# Side-chain substitutions in a nanobody against a Bacillota carrier domain

A small, largely helical protein offers a binder little room to grip. The chemical problem is to fit loops against its surface closely enough to displace water from nonpolar groups without leaving polar groups unpartnered. Here the target was a carrier domain-containing protein from Bacillota, and the binder was a 117-residue nanobody (VHH). All structures and outcomes were computed predictions of the interface, and none was measured.

Target sequence: MKELMEILEDLLPGIPLEGRTDLVESGDLDSMTILNLISDISDEFDVEIPVSEVVPENFQSPEAIMALIEKLQ

Starting nanobody: QVQLVESGGGLVQAGDSLRLSCAASGRTDSIIIWGWFRQAPGKERERVASINFFLRTTDYADSVKGRFTISRDNAKRTLYLQMNTLKPEDTAVYYCAALVLDIATYWGQGTQVTVSS

Co-folded model of the target and the binder:
């Protein structure tokens, strides 16, 4: 979780992340940011995120993103 | 590792229609955004239409709204651009482009569309 939050803070500077469940719906995580996030997650956690998991529901909150990572580990 | 090949371009009269095709091969399941761009001589390349498979949205340049329709046939791995009511200002080389998960953008070679008055 700490490593994920550092990645998110780097990609979304100045955006509050705590308690968020609408990161994609709000527009804070746009499509280009999602692709950069996937690249950084893949490098940091040594996982490959399949295209079938690249859906808005998996990226609305830091907790949802971490759950996806843990499922793929 | 996506290859894109455009087809369907040609010389037409103003008011005519054309349908462009973009056949994709390779790891086409990794495409997140798939679209059409065009470049007229002496102009910057501009986005014409795109499908965002993550947000499940389509987007069109203002200059083509209501005249052009983008669509995809997943089984044939092909992207289409239906161009209706063509105008001389639509004259350009049309490119198919795909943005994939690994943040690489793949481009086709382009197909010429020429609309005479």
């Amino acid at each position: 979780m700490k490593e994920l939050m550092e990645i998110l803070e780097d990609l979304l500077p100045g955006i509050p992340l705590e308690g968020r469940t609408d990161l994609v719906e709000s527009g804070d995580l746009d499509s280009m940011t999602i692709l950069n996030l996937i690249s950084d997650i893949s490098d940091e956690f040594d996982v490959e995120i399949p295209v079938s998991e690249v859906v808005p529901e998996n990226f609305q909150s830091p907790e949802a993103i971490m759950a996806l990572i843990e499922k793929l580990q | 590792q996506v290859q894109l090949v455009e087809s369907g371009g040609g010389l037409v009269q103003a008011g005519d229609s054309l349908r462009l095709s973009c056949a994709a091969s390779g790891r086409t399941d990794s495409i997140i955004i798939w679209g059409w761009f065009r470049q007229a001589p002496g102009k910057e390349r501009e986005r014409v239409a795109s499908i965002n498979f993550f947000l499940r949205t389509t987007d069109y340049a203002d200059s083509v709204k209501g005249r052009f329709t983008i669509s995809r046939d997943n089984a044939k791995r092909t992207l289409y651009l239906q161009m209706n009511t063509l105008k001389p200002e639509d004259t350009a080389v049309y490119y198919c482009a795909a943005l994939v998960l690994d943040i690489a953008t793949y481009w086709g070679q382009g197909t010429q569309v020429t609309v005479s008055s």

Numbering is sequential along each chain and follows no antibody scheme. Each variant was made from the template, meaning the best design up to that point.

## 1. N to D at position 52

The starting design had no reliable pose, so its CDR2 residue N52 had no assignable contacts. With D here, predicted binding was stronger, and the variant became the template. D52 hydrogen-bonded to target S31, suggesting that a carboxylate accepting from this hydroxyl helped to locate the loop.

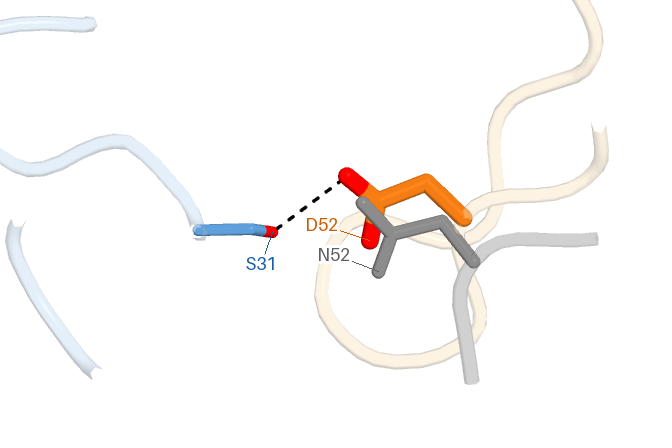
N to D at position 52, with the old side chain in gray, the new one in orange and target S31 in blue. These views use one predicted model apiece and draw its polar contacts as dashes; some don't hold up in repeat predictions, and the text doesn't count them.

## 2. L to I at position 101

In CDR3, L101 lay against target I38, V51 and V54. Its isomer I strengthened predicted binding and was carried forward. I101 touched only target V51 in this model, so the contacts did not explain the gain.

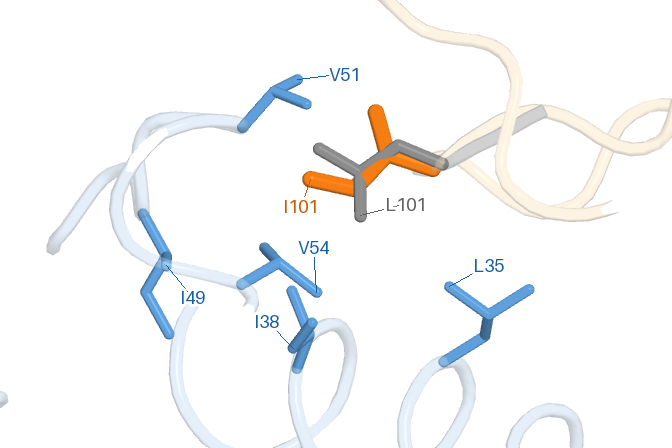
L to I at position 101, near target I38, V51 and V54.

## 3. S to W at position 30, L to V at 99, I to W at 101

Binder S30 grazed target V51, binder L99 rested on target L35, and binder I101 met target V51. Together, the substitutions made predicted binding much weaker. No dependable pose remained. Two bulky indoles may have crowded the interface, but their effects could not be separated from that of shortening residue 99.

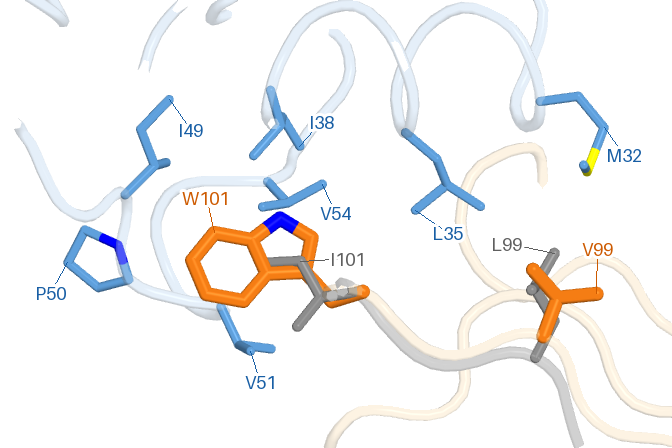
I to W at position 101 and L to V at 99, near target M32, L35, I38 and V51.

## 4. L to Y at position 55

L55 of CDR2 made only glancing contact with target V24, L29 and S31. Predicted binding was far weaker with Y. The nanobody could no longer be placed reliably, perhaps because this edge of the site lacked room for a phenol ring.

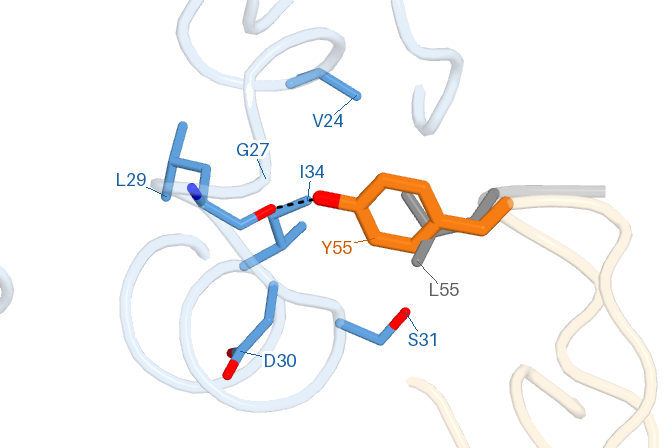
L to Y at position 55, beside target V24, L29 and S31.

## 5. L to F at position 99

L99 of CDR3 sat against target L35. Substituting F greatly weakened predicted binding. F99 met target M32 instead, as did binder I33, while binder I103 lost contact with target N36. The larger, flat ring probably could not reproduce leucine's fit.

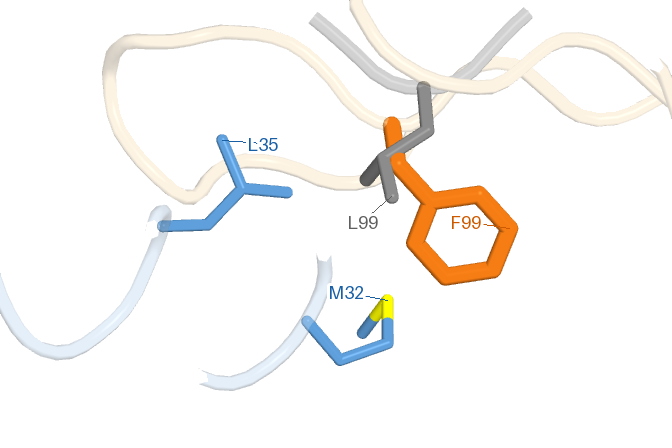
L to F at position 99, with target M32 and L35.

## 6. S to A at position 30

S30 of CDR1 only brushed target V51. Removing its hydroxyl left predicted binding about the same, and the template was kept. A30 made the same faint contact, consistent with a peripheral position.

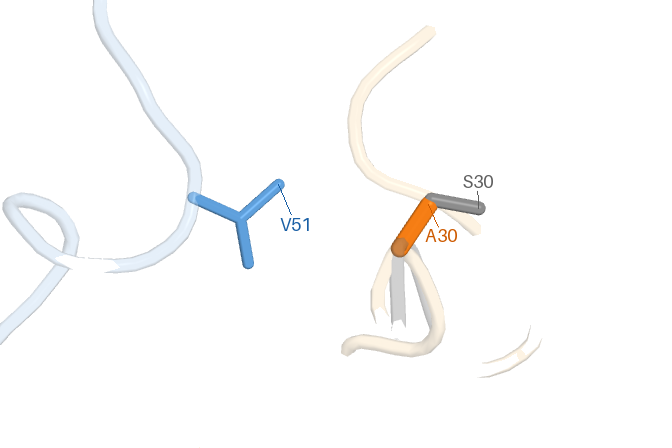
S to A at position 30, beside target V51.

## 7. D to V at position 29, L to F at 99, I to M at 103

Binder D29 skimmed target V51, binder L99 contacted target L35, and binder I103 spanned target L35 and N36. The variant was predicted to bind more weakly. V29 and M103 kept their predecessors' contacts, whereas F99 again switched to target M32. F99 was the likeliest cause, having been harmful alone.

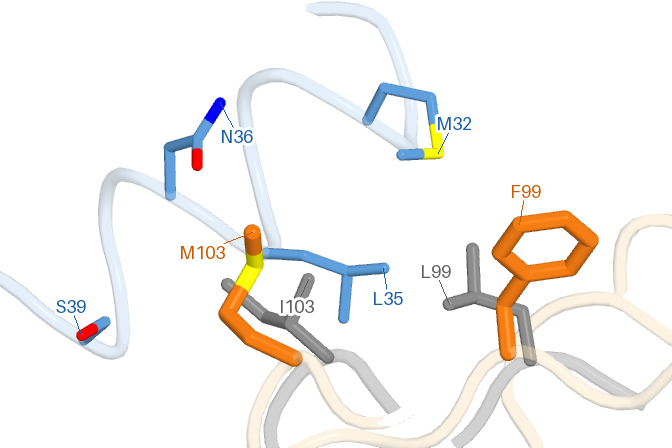
I to M at position 103 and L to F at 99, near target M32, L35 and N36.

## 8. I to E at position 32

I32 of CDR1 leaned on target L35. With E in its place, predicted binding was much weaker. No credible pose emerged, plausibly because a carboxylate is costly to strip of water beside a leucine.

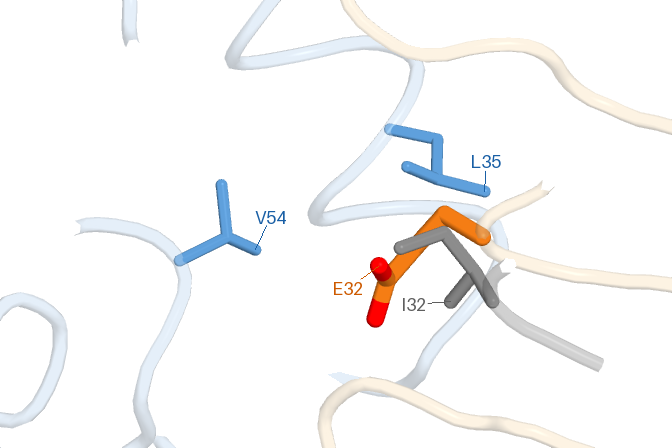
I to E at position 32, near target L35 and V54.

## 9. D to S at position 52, L to H at 55, L to V at 99

Binder D52 hydrogen-bonded to target S31, binder L55 grazed target V24, L29 and S31, and binder L99 met target L35. Changing all three sharply weakened predicted binding. The pose became uncertain. Loss of the carboxylate may have contributed, although no substitution was isolated.

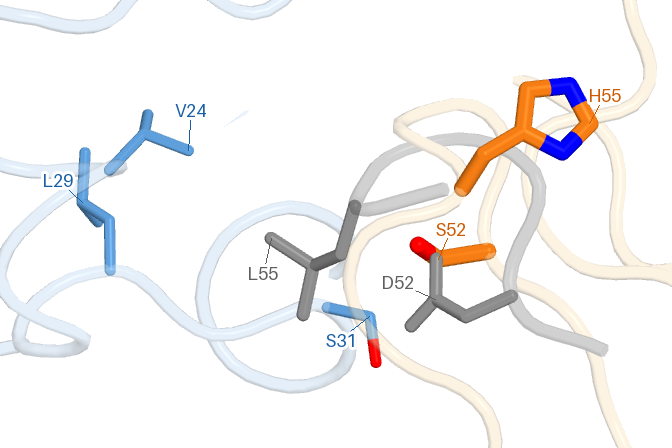
L to H at position 55 and D to S at 52, with target V24, L29 and S31.

## 10. F to M at position 54

F54 of CDR2 nestled among target V24, S31, I34, V54, V55, P56 and F59. Predicted binding was weaker with M. The new side chain touched target S31, I34, L35 and V54 but missed target V24, V55, P56 and F59. A slender thioether apparently covered this patch less well than a ring.

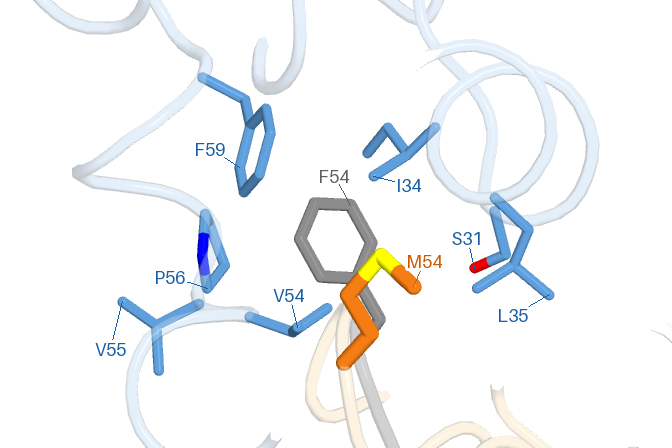
F to M at position 54, among target I34, V54, P56 and F59.

## 11. D to F at position 52, F to S at 54, L to F at 99

In the template, D52 bonded to target S31, F54 covered the patch around target I34 and F59, and L99 touched target L35. Far weaker binding was predicted for the variant. It had no trustworthy pose, probably because a hydrogen bond and nonpolar packing were disturbed at once.

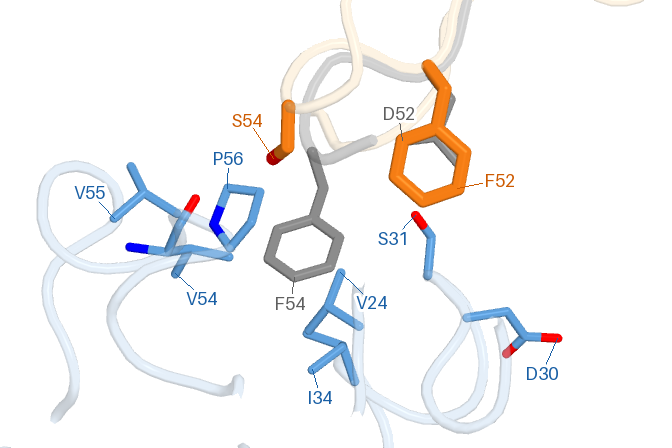
F to S at position 54 and D to F at 52, laid onto the earlier design's pose near target V24, S31, I34 and P56.

## 12. I to F at position 32, I to R at 103, A to R at 104

Binder I32 contacted target L35, binder I103 contacted target L35 and N36, and binder A104 had no consistent partner. Predicted binding became stronger, and all three substitutions entered the template.

F32 spread over target S31, I34 and L35, while binder F54 gave up target S31. R103 still lay on target L35 and hydrogen-bonded to target N36 and S39, as its hydrocarbon stem and polar tip allow. R104 made no lasting contact. Added positive charge may also have suited this acidic target, but this variant alone could not apportion the gain.

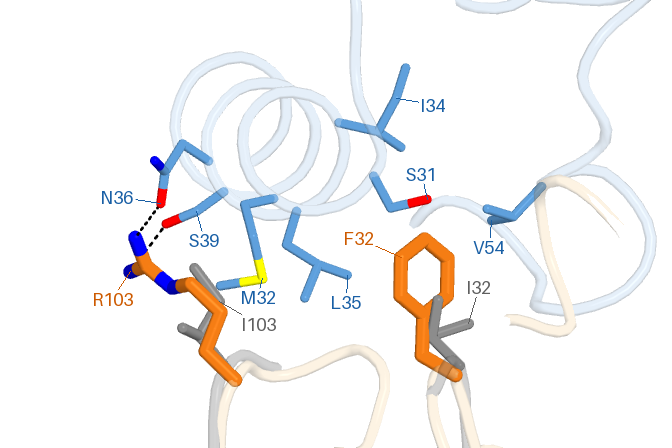
I to R at position 103 and I to F at 32, near target S31, I34, L35, N36 and S39.

## 13. F to I at position 32

Binder F32 covered target S31, I34 and L35. Reverting it to I left predicted binding essentially unchanged, and the template retained F. I32 touched only target L35, binder F54 regained target S31, and binder R103 added packing against target N36. The preceding gain therefore probably came from one or both arginines.

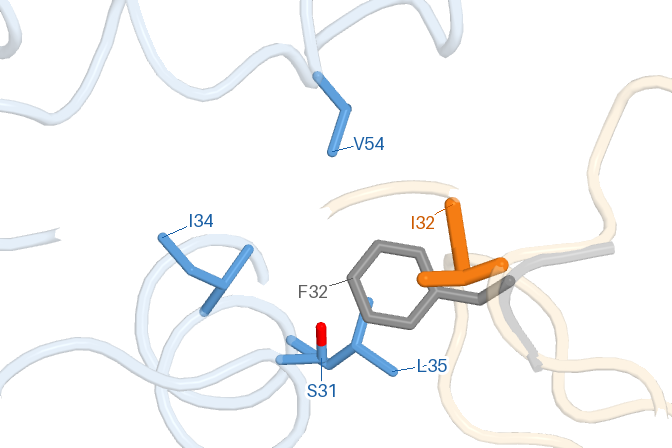
F to I at position 32, beside target S31, I34 and L35.

## 14. L to T at position 99

Binder L99 now bridged target M32 and L35. The T variant had weaker predicted binding. T99 scarcely reached target L35, although binder F32 picked up target V54. Threonine was presumably too short and polar for this spot.

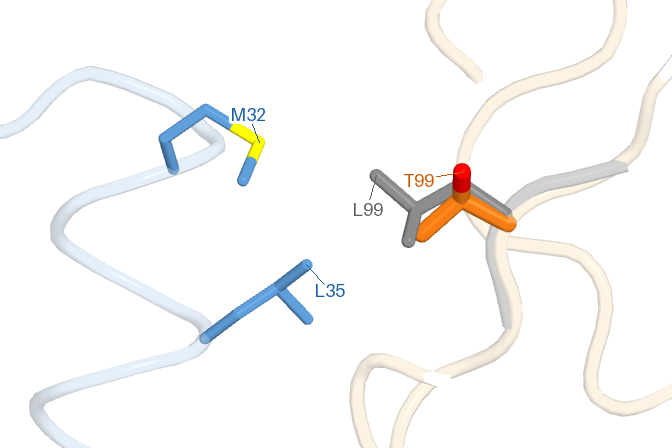
L to T at position 99, with target M32 and L35.

## 15. L to F at position 99

This substitution was repeated in the newer template, where L99 contacted target M32 and L35. Predicted binding was again much weaker. F99 held no stable target contact, though binder F32 gained target V54 and binder R103 packed against target S39. The result suggested that shape mattered here as well as hydrophobicity.

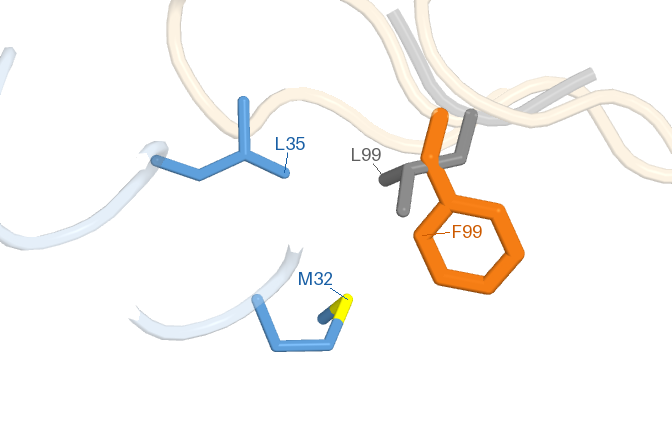
L to F at position 99, beside target M32 and L35.

## 16. F to M at position 54, L to I at 99, R to I at 103

Binder F54 occupied its broad nonpolar patch, binder L99 met target M32 and L35, and binder R103 engaged target L35, N36 and S39. The combination weakened predicted binding greatly.

M54 again missed target V24, V55, P56 and F59, and I99 kept only target M32. I103 touched target L35 and N36 without hydrogen bonds, and binder F32 traded target I34 for V54. Several losses probably added up.

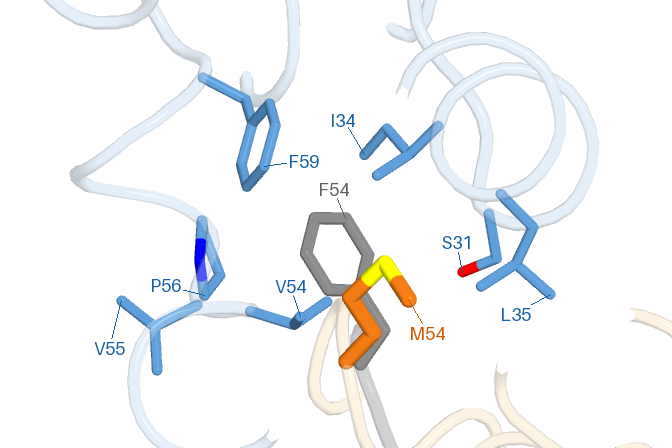
F to M at position 54, near target I34, L35, V54 and F59.

## 17. F to G at position 54

Binder F54 contacted target V24, I34, V54, V55, P56 and F59. Without its side chain, predicted binding was far weaker. No reliable pose survived, which pointed to the ring as an anchor, although glycine may also have loosened the loop.

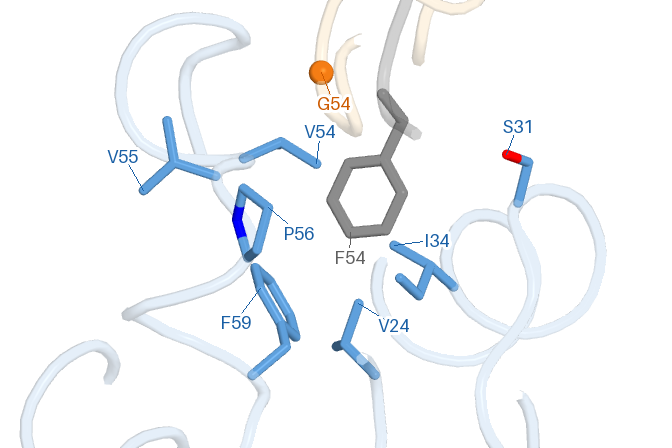
F to G at position 54, among target V24, I34, V54, P56 and F59.

## 18. R to K at position 103

Binder R103 rested on target L35 and hydrogen-bonded to target N36 and S39. Predicted binding was similar with K, and R was retained. K103 kept the packing and the bond to target N36, so the bond to target S39 appeared dispensable.

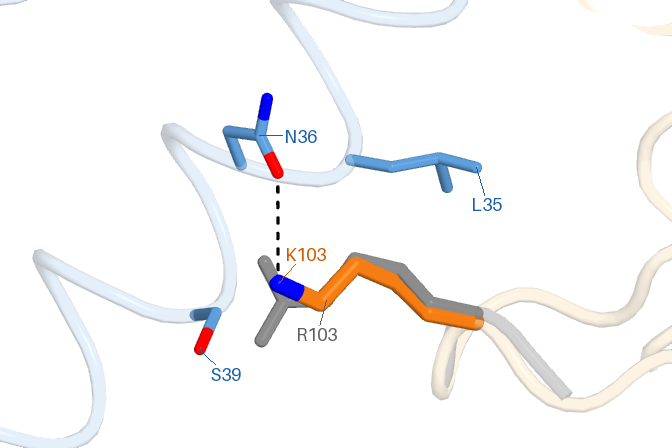
R to K at position 103, with target L35, N36 and S39.

## What the target wants from a binder

The best design was variant 12, predicted to bind far more strongly than the start and with a confidently modelled interface. It carried the new residues F32, D52, I101, R103 and R104.

Final nanobody: QVQLVESGGGLVQAGDSLRLSCAASGRTDSIFIWGWFRQAPGKERERVASIDFFLRTTDYADSVKGRFTISRDNAKRTLYLQMNTLKPEDTAVYYCAALVIDRRTYWGQGTQVTVSS

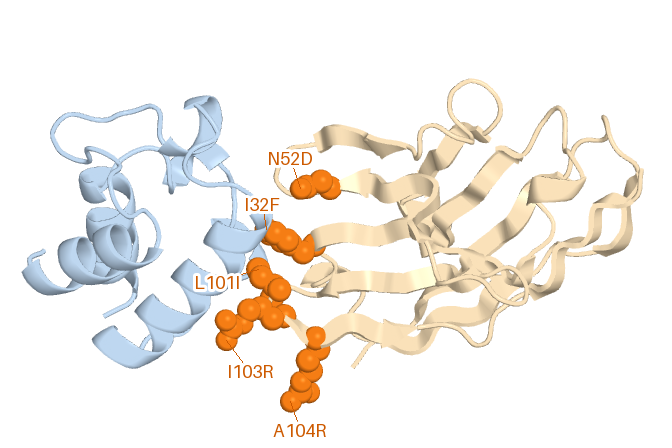
The final complex, with the target in pale blue, the binder in pale orange and side chains that differ from the start as orange spheres.

The predictions favored a closely fitted nonpolar core flanked by hydrogen bonds. In the core, they preferred aromatic F at binder position 54, over the patch formed by target V24, I34, V54, V55, P56 and F59, and L at position 99, against target M32 and L35. Position 32 accepted either I or F beside target L35, and position 101 did better with I than L near target V51.

On the flanks, they favored D at binder position 52 for target S31, and a long, positively charged R or K at 103 to cross target L35 and reach target N36. The benefit of that residue was never separated from that of binder R104.

The predictions argued against removing the ring at binder position 54, or placing F or T at 99, E at 32, or Y at 55, where even a lightly touching residue proved sensitive to replacement.